Researcher: A glutamate on a helix stands out among the small and nonpolar residues of this site. The target is an HTH asnC-type domain-containing protein from Actinomycetes, and the binder is a nanobody.

Target sequence: MENGRLANTELADLVGLSPSPCLRRVRQLESSGVITGYHAAADPTAIGRGFHVLLHVEMAAQDKGTIEAFEAAVTELDEVVHCLRLFGQPDYLLWVAVPDLQTYERFYMAELTGLPGVARTNSQFTMKTIKSTPGLPIPSP

Starting nanobody: QVQLQESGGGLVQPGGSLRLSCAASGTDLKDYGGGWYRQAPGKERELVASIRASGKTYYAESVEGRFTISRDNVKNTLYLQMNSLKPEDTAMYYCRDNFHDSWGQGTQVTVSS

The two are predicted to dock like this:
């Protein structure tokens, strides 16, 4: 069972604070917007997202309407976990997470080849994930 | 390897109609779908309409309701039915499939009084 949230007493024990000061500190961070929310981290393989592909996309047209259509279509694809529009080339970089290569091939042919305005794609398959950070680390003073 | 041949362009009066055709070889429009693009003098090429392998369609806002994309999988041919044509539709029209990086030579559509 994932534990994305600790009881105040458990958090206070972990950081060496009494429960009341810890709760006040957490609430201050939330009200200031430093903490924007909470989420659990899941094993990508266990949720069927263990096979990662970096898809480079070059567009056949660069007009505003085509760009907006492409971006709207990509946003609807759950398998695309990140999509970046880049200066220079390629025009976009998509991070696709699926269970395996066979599933990627089906997804690619069914959904990615049909995206509006695409001229060319290049799929880079991930050999191994060396470092993965679920959130941005808090800098040390 | 992929060859695309556009036809059906011409000169037409505002409010008129044209049907563009794109004969494809070296690709299979049933599996990849295709799209129509246009480029007017001094403007960037823009997507006009596309059809996915599934049959889902997209239309640019400027042509929706007036243009219809279709395909004939037996003839391996992509079509664009253009109705209610306006002077703003004047451009060179190009087809391609949605997979290969290949363009046809285009067909000119001119809408003028």
């Amino acid at each position: 069972m994932e534990n994305g949230r600790l009881a105040n007493t458990e958090l206070a024990d972990l950081v060496g604070l009494s429960p009341s000061p810890c709760l006040r500190r957490v609430r201050q961070l939330e009200s200031s917007g430093v903490i924007t929310g909470y989420h659990a981290a899941a094993d990508p393989t266990a949720i069927g997202r263990g096979f990662h592909v970096l898809l480079h996309v070059e567009m056949a047209a660069q007009d505003k309407g085509t760009i907006e259509a492409f971006e709207a279509a990509v946003t609807e694809l759950d398998e695309v976990v990140h999509c970046l529009r880049l200066f220079g080339q390629p025009d976009y970089l998509l991070w696709v997470a699926v269970p395996d290569l066979q599933t990627y091939e089906r997804f690619y042919m069914a959904e990615l080849t049909g995206l509006p305005g695409v001229a060319r794609t290049n799929s880079q398959f991930t050999m191994k994930t060396i470092k993965s950070t679920p959130g941005l680390p808090i800098p040390s003073p | 390897q992929v060859q695309l041949q556009e036809s059906g362009g011409g000169l037409v009066q505002p409010g008129g109609s044209l049907r563009l055709s794109c004969a494809a070889s070296g690709t299979d429009l049933k599996d990849y779908g295709g799209g129509w693009y246009r480029q007017a003098p001094g403007k960037e090429r823009e997507l006009v309409a596309s059809i996915r392998a599934s049959g889902k369609t997209y239309y640019a806002e400027s042509v929706e309701g007036r243009f219809t994309i279709s395909r004939d999988n037996v003839k391996n041919t992509l079509y664009l039915q253009m109705n209610s044509l306006k002077p703003e539709d004047t451009a060179m029209y190009y087809c391609r499939d949605n997979f290969h990086d290949s363009w046809g030579q285009g067909t000119q559509v001119t809408v003028s009084s």

How do they meet?

Modeller: All the structures and binding effects here are computed predictions, not laboratory measurements. Numbering is sequential along each chain, not an antibody scheme. That glutamate, target E111, forms a salt bridge with binder R52 in CDR2. In CDR3, D101 pairs with target R120. The framework contributes too, with Y37 and W103 against target A60, and L47 against target T66 and P116.

Researcher: What does R96Y/F99L do in CDR3?

Modeller: It scores level with the start, which remains the template. Y96 keeps arginine's hydrogen bond to the target's A119 backbone but loses A60, while L99 trades target Y108 and T113 for M109. New CDR2 contacts with target A110 and E111 may offset the losses.

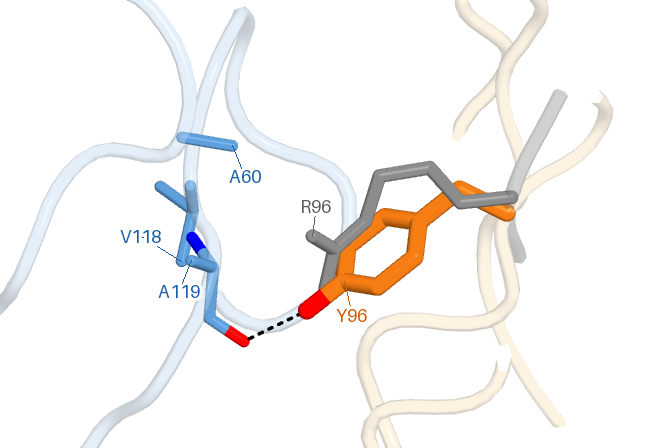
R96Y beside target A60, V118 and A119, with the old side chain gray, the new one orange and target residues blue. These views use one predicted model apiece and draw its polar contacts as dashes; only those that persist from model to model count as bonds in the text.

Researcher: And R52H/Y58S in CDR2?

Modeller: That scores far below the template. R52 paired with target E111 and hydrogen-bonded to the G114 backbone, while binder Y58 lay against target A69. The variant cannot be placed reliably. Shorter side chains may miss those partners, but the two effects are inseparable here.

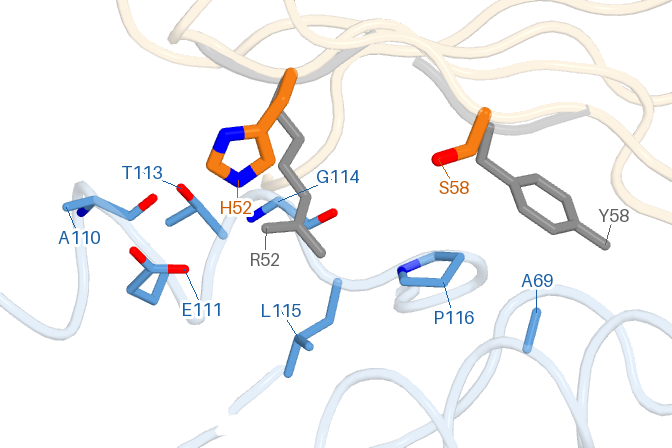
R52H/Y58S overlaid on the earlier pose, near target A69, E111 and G114.

Researcher: What about Y32I/G33A in CDR1?

Modeller: This is expected to be a stronger binder and becomes the template. Position 32 gives up target M109, while alanine's added methyl group brushes T113 and G114. Binder A53 and S54 now engage target A110, although some framework contacts disappear. CDR2 may sit better, but neither edit alone can take the credit.

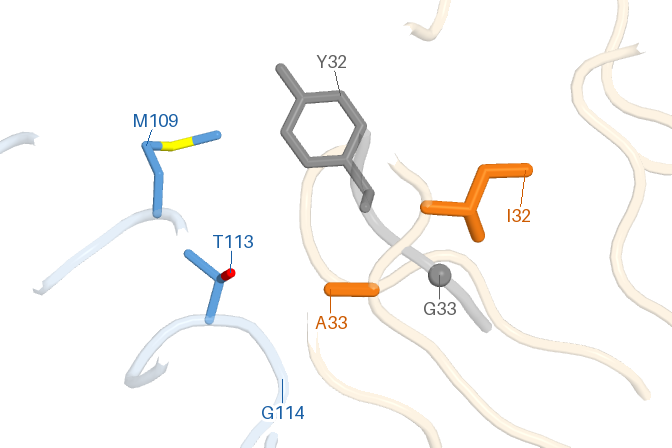
Y32I/G33A with target M109, T113 and G114.

Researcher: How does R52L fare?

Modeller: It is predicted to be severely damaging. Arginine lay along target E111, G114 and L115, and with leucine no dependable arrangement emerges. Leucine offers a hydrocarbon surface but lacks the reach and positive charge that probably matter opposite E111.

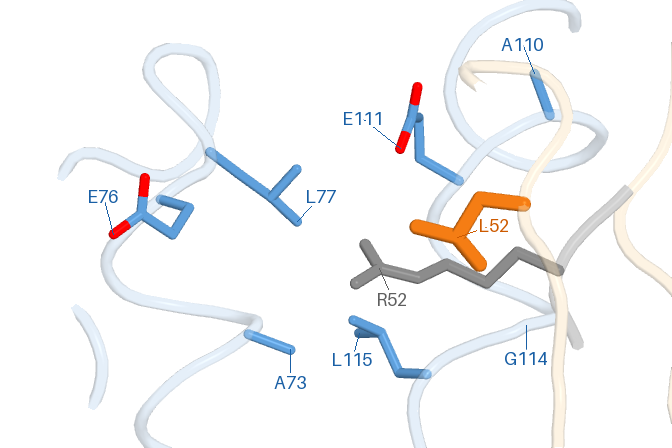
R52L near target E111, G114 and L115.

Researcher: And R52M/D101E?

Modeller: The pair also scores far below the template. Both original residues made salt bridges, to target E111 and R120 respectively, and the new contacts are uncertain. Glutamate preserves its position's charge whereas methionine does not, which casts suspicion on R52M.

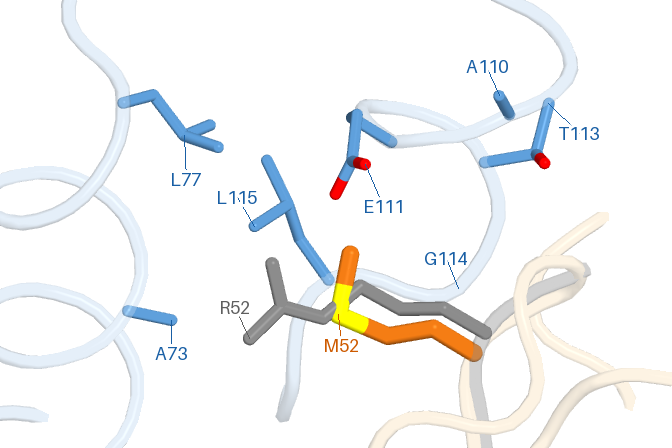
R52M near target A110, E111 and G114.

Researcher: What does D101E do alone?

Modeller: It is predicted to be advantageous and joins the template. The salt bridge to target R120 persists, and framework R45 gains a hydrogen bond to the target's A60 backbone. The extra methylene may let the charges pair more comfortably. This also points to methionine as the previous trial's problem.

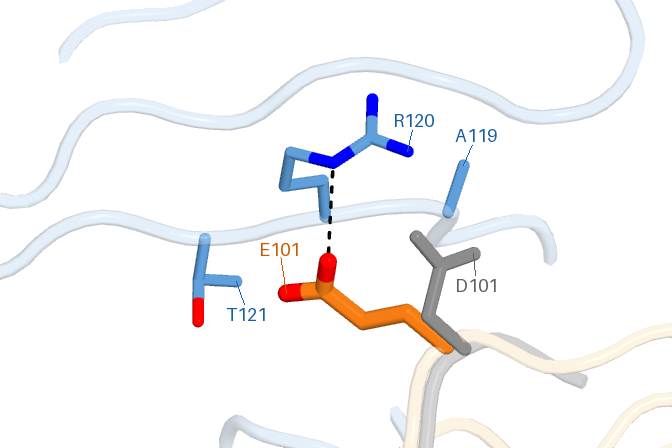
D101E beside target A119, R120 and T121.

Researcher: What happens with N98Y/E101Y in CDR3?

Modeller: The variant is expected to be a much weaker binder. N98 hydrogen-bonded to the target's T113 backbone, whereas Y98 bonds to Y108 and T121 and rests against T113 and V118. Y101, however, loses target R120, and binder R45 and S54 lose hydrogen bonds. The new contacts may not repay the missing salt bridge, though either edit could be responsible.

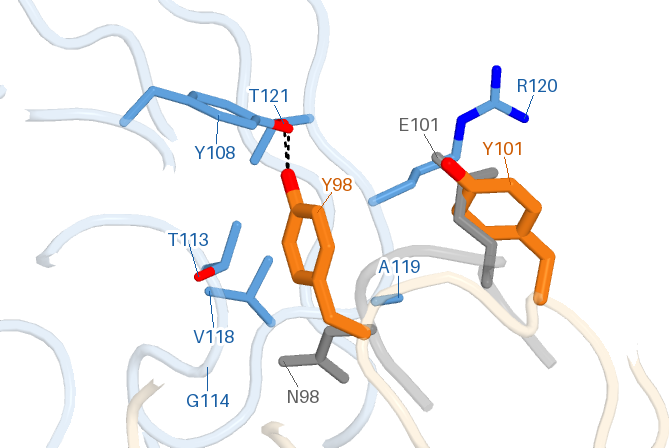
N98Y/E101Y with target Y108, T113, R120 and T121.

Researcher: How about S50Y/K56N in CDR2?

Modeller: It scores far below the template. S50 grazed target G114 and P116, and K56 made another salt bridge to E111. With no trustworthy placement for the variant, I can only infer that tyrosine crowds the surface, that the lost charge matters, or both.

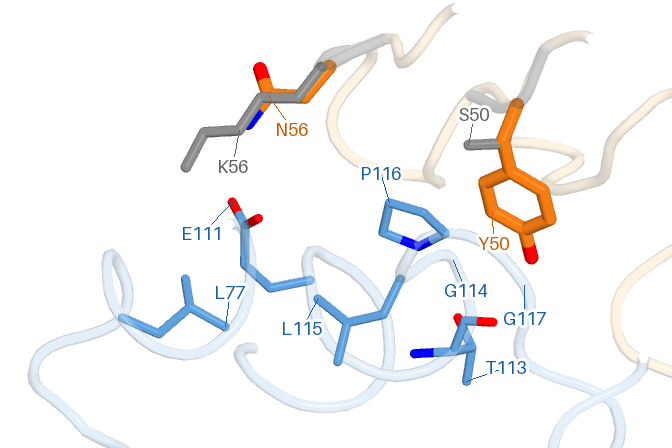
S50Y/K56N overlaid on the earlier pose, near target E111, G114 and P116.

Researcher: And N98E?

Modeller: That edit is predicted to be highly damaging, and the binding arrangement becomes uncertain. Asparagine's amide can donate a hydrogen bond to the target's T113 backbone. Glutamate's side chain cannot, and it would probably bring a negative charge close to backbone oxygens.

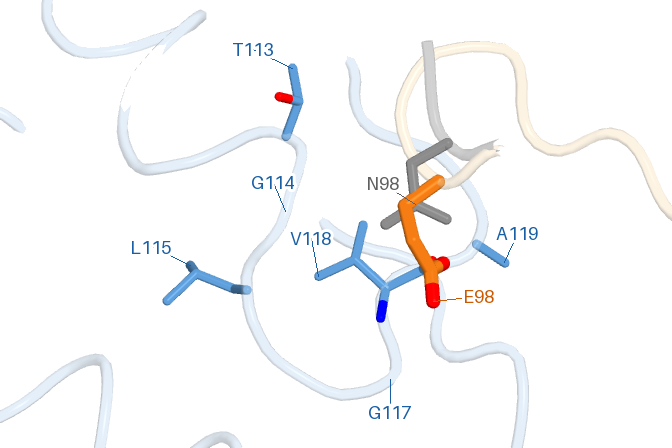
N98E superimposed on the earlier pose, near target T113, G114 and V118.

Researcher: What does S50R/S54G give?

Modeller: A much weaker binder is expected. S54 held target A110 through its backbone and hydrogen-bonded to E111. Glycine removes the hydroxyl and may loosen the loop, while arginine, like tyrosine, may be too large at position 50. The new contacts are too uncertain to tell these apart.

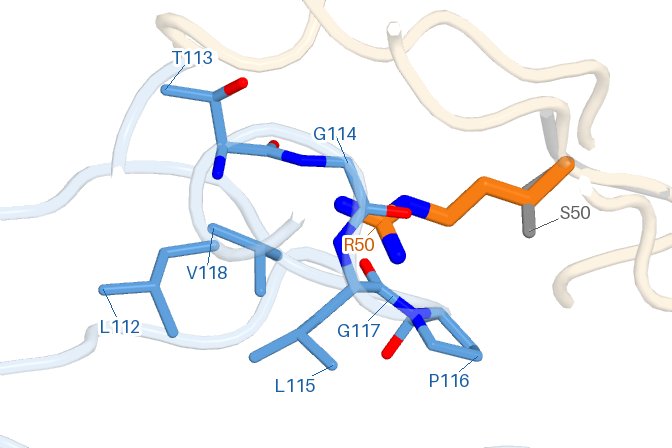
S50R overlaid on the earlier pose, near target G114, L115 and P116.

Researcher: And I51P/A53H, also in CDR2?

Modeller: This scores far below the template. Position 51 still skims target G114, and 53 still meets A110. Their neighbours change, though: R52 loses its packing against target E111 and G114, and S54 its backbone bond to A110. Proline's rigidity or histidine's bulk may distort the loop.

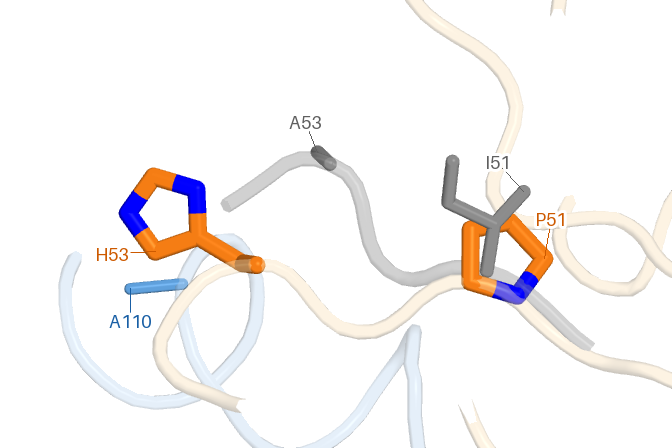
I51P/A53H near target A110, with the old binder overlaid on the new pose.

Researcher: What about I32Y/T57I, in CDR1 and CDR2?

Modeller: It scores above the template and replaces it. Neither position holds a steady target contact before or after, although binder F99 gains contact with target Y108. An effect on loop shape is possible, but the contacts do not really explain the gain.

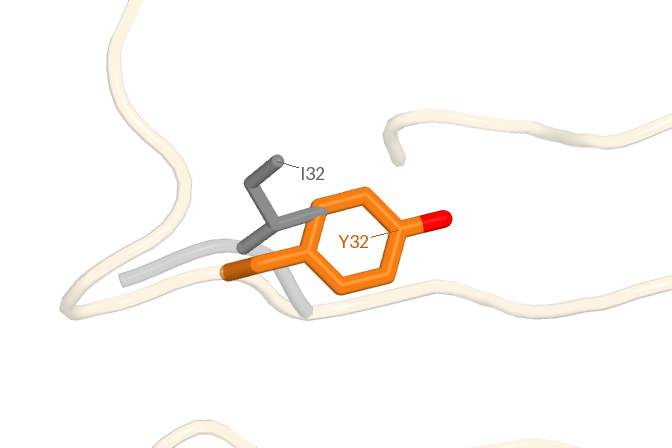
I32Y, with no target residue close enough to draw.

Researcher: How does L29V/F99Y compare?

Modeller: It is predicted to be tolerated, with no gain, so the template stays. Position 29, in CDR1, has no steady contact either way. Y99 keeps target M109 but loses Y108, and binder A33 and N98 lose contacts with target T113 and V118 respectively, at no evident cost.

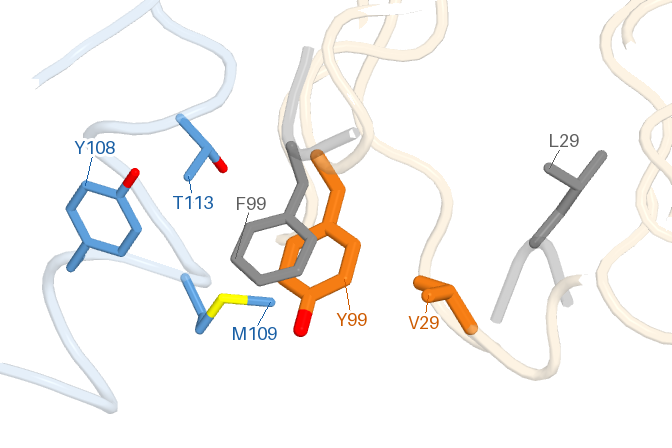
L29V/F99Y with target Y108, M109 and T113.

Researcher: And F99Y by itself?

Modeller: It scores about the same as the template and is not kept. Tyrosine rests against target Y108 and M109 just as phenylalanine does, so its hydroxyl appears to add little.

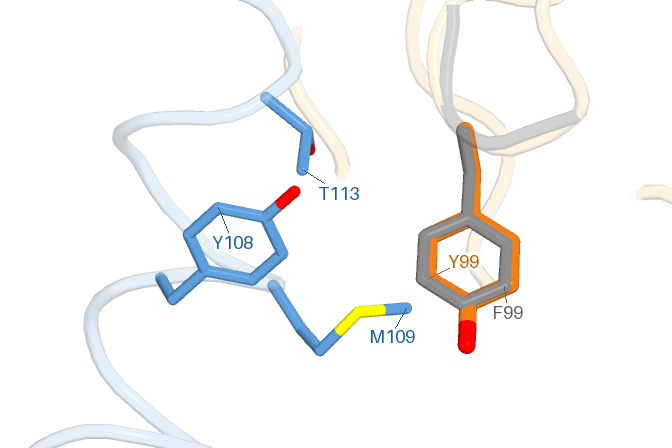
F99Y beside target Y108, M109 and T113.

Researcher: What follows from R52N/E101W?

Modeller: Together they are predicted to be very damaging. Neutral side chains replace those that formed salt bridges with target E111 and R120, and no reliable complex results. This fits the earlier losses at both positions, without showing which matters more.

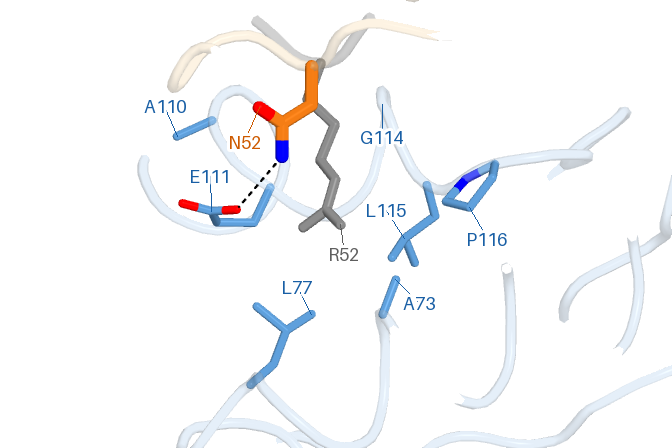
R52N near target E111, G114 and L115.

Researcher: And D28T in CDR1?

Modeller: It scores on a par with the template, which is unchanged. Neither aspartate nor threonine steadily touches the target, so this charge seems dispensable.

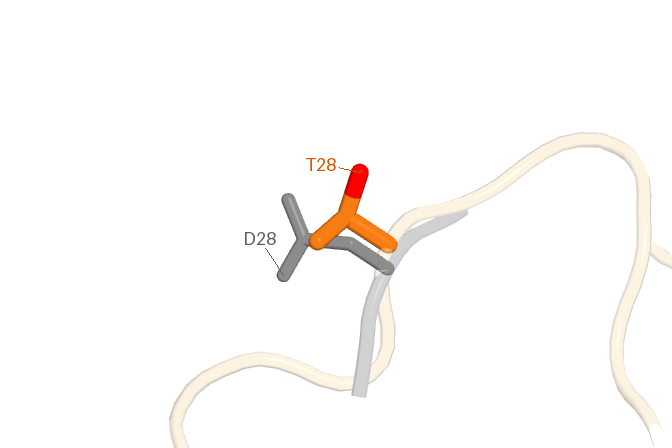
D28T, with no target residue within drawing range.

Researcher: Which design is best overall?

Modeller: The one carrying G33A/T57I/D101E, with position 32 back to tyrosine. It scores far above the start, and its interface is predicted with confidence.

Its sequence: QVQLQESGGGLVQPGGSLRLSCAASGTDLKDYAGGWYRQAPGKERELVASIRASGKIYYAESVEGRFTISRDNVKNTLYLQMNSLKPEDTAMYYCRDNFHESWGQGTQVTVSS

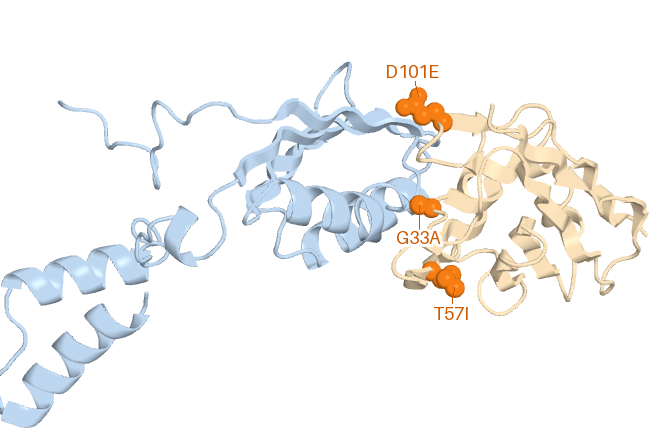
The whole final complex, with the target pale blue, the binder pale orange and side chains that differ from the start as orange spheres.

Researcher: What does this target want from a binder?

Modeller: The predictions favor complementary charges: binder R52, supported by K56, facing target E111, and an acid at binder position 101, preferably glutamate, facing R120. They also favor hydrogen bonds to the target's backbone, from S54 to A110, from N98 to T113 and V118, and from position 96 to A119.

Small side chains at binder positions 33 and 50 appear to suit the surface around target G114. Framework Y37, L47 and W103 supply nonpolar packing around target A60 and P116, and binder position 99 accepts phenylalanine or tyrosine against Y108 and M109. The predictions argue against neutralizing R52 or putting an acid at 98. Less certainly, since those edits come in pairs, they also disfavor aromatics at 101, bulk at 50 and changes that disturb the CDR2 backbone.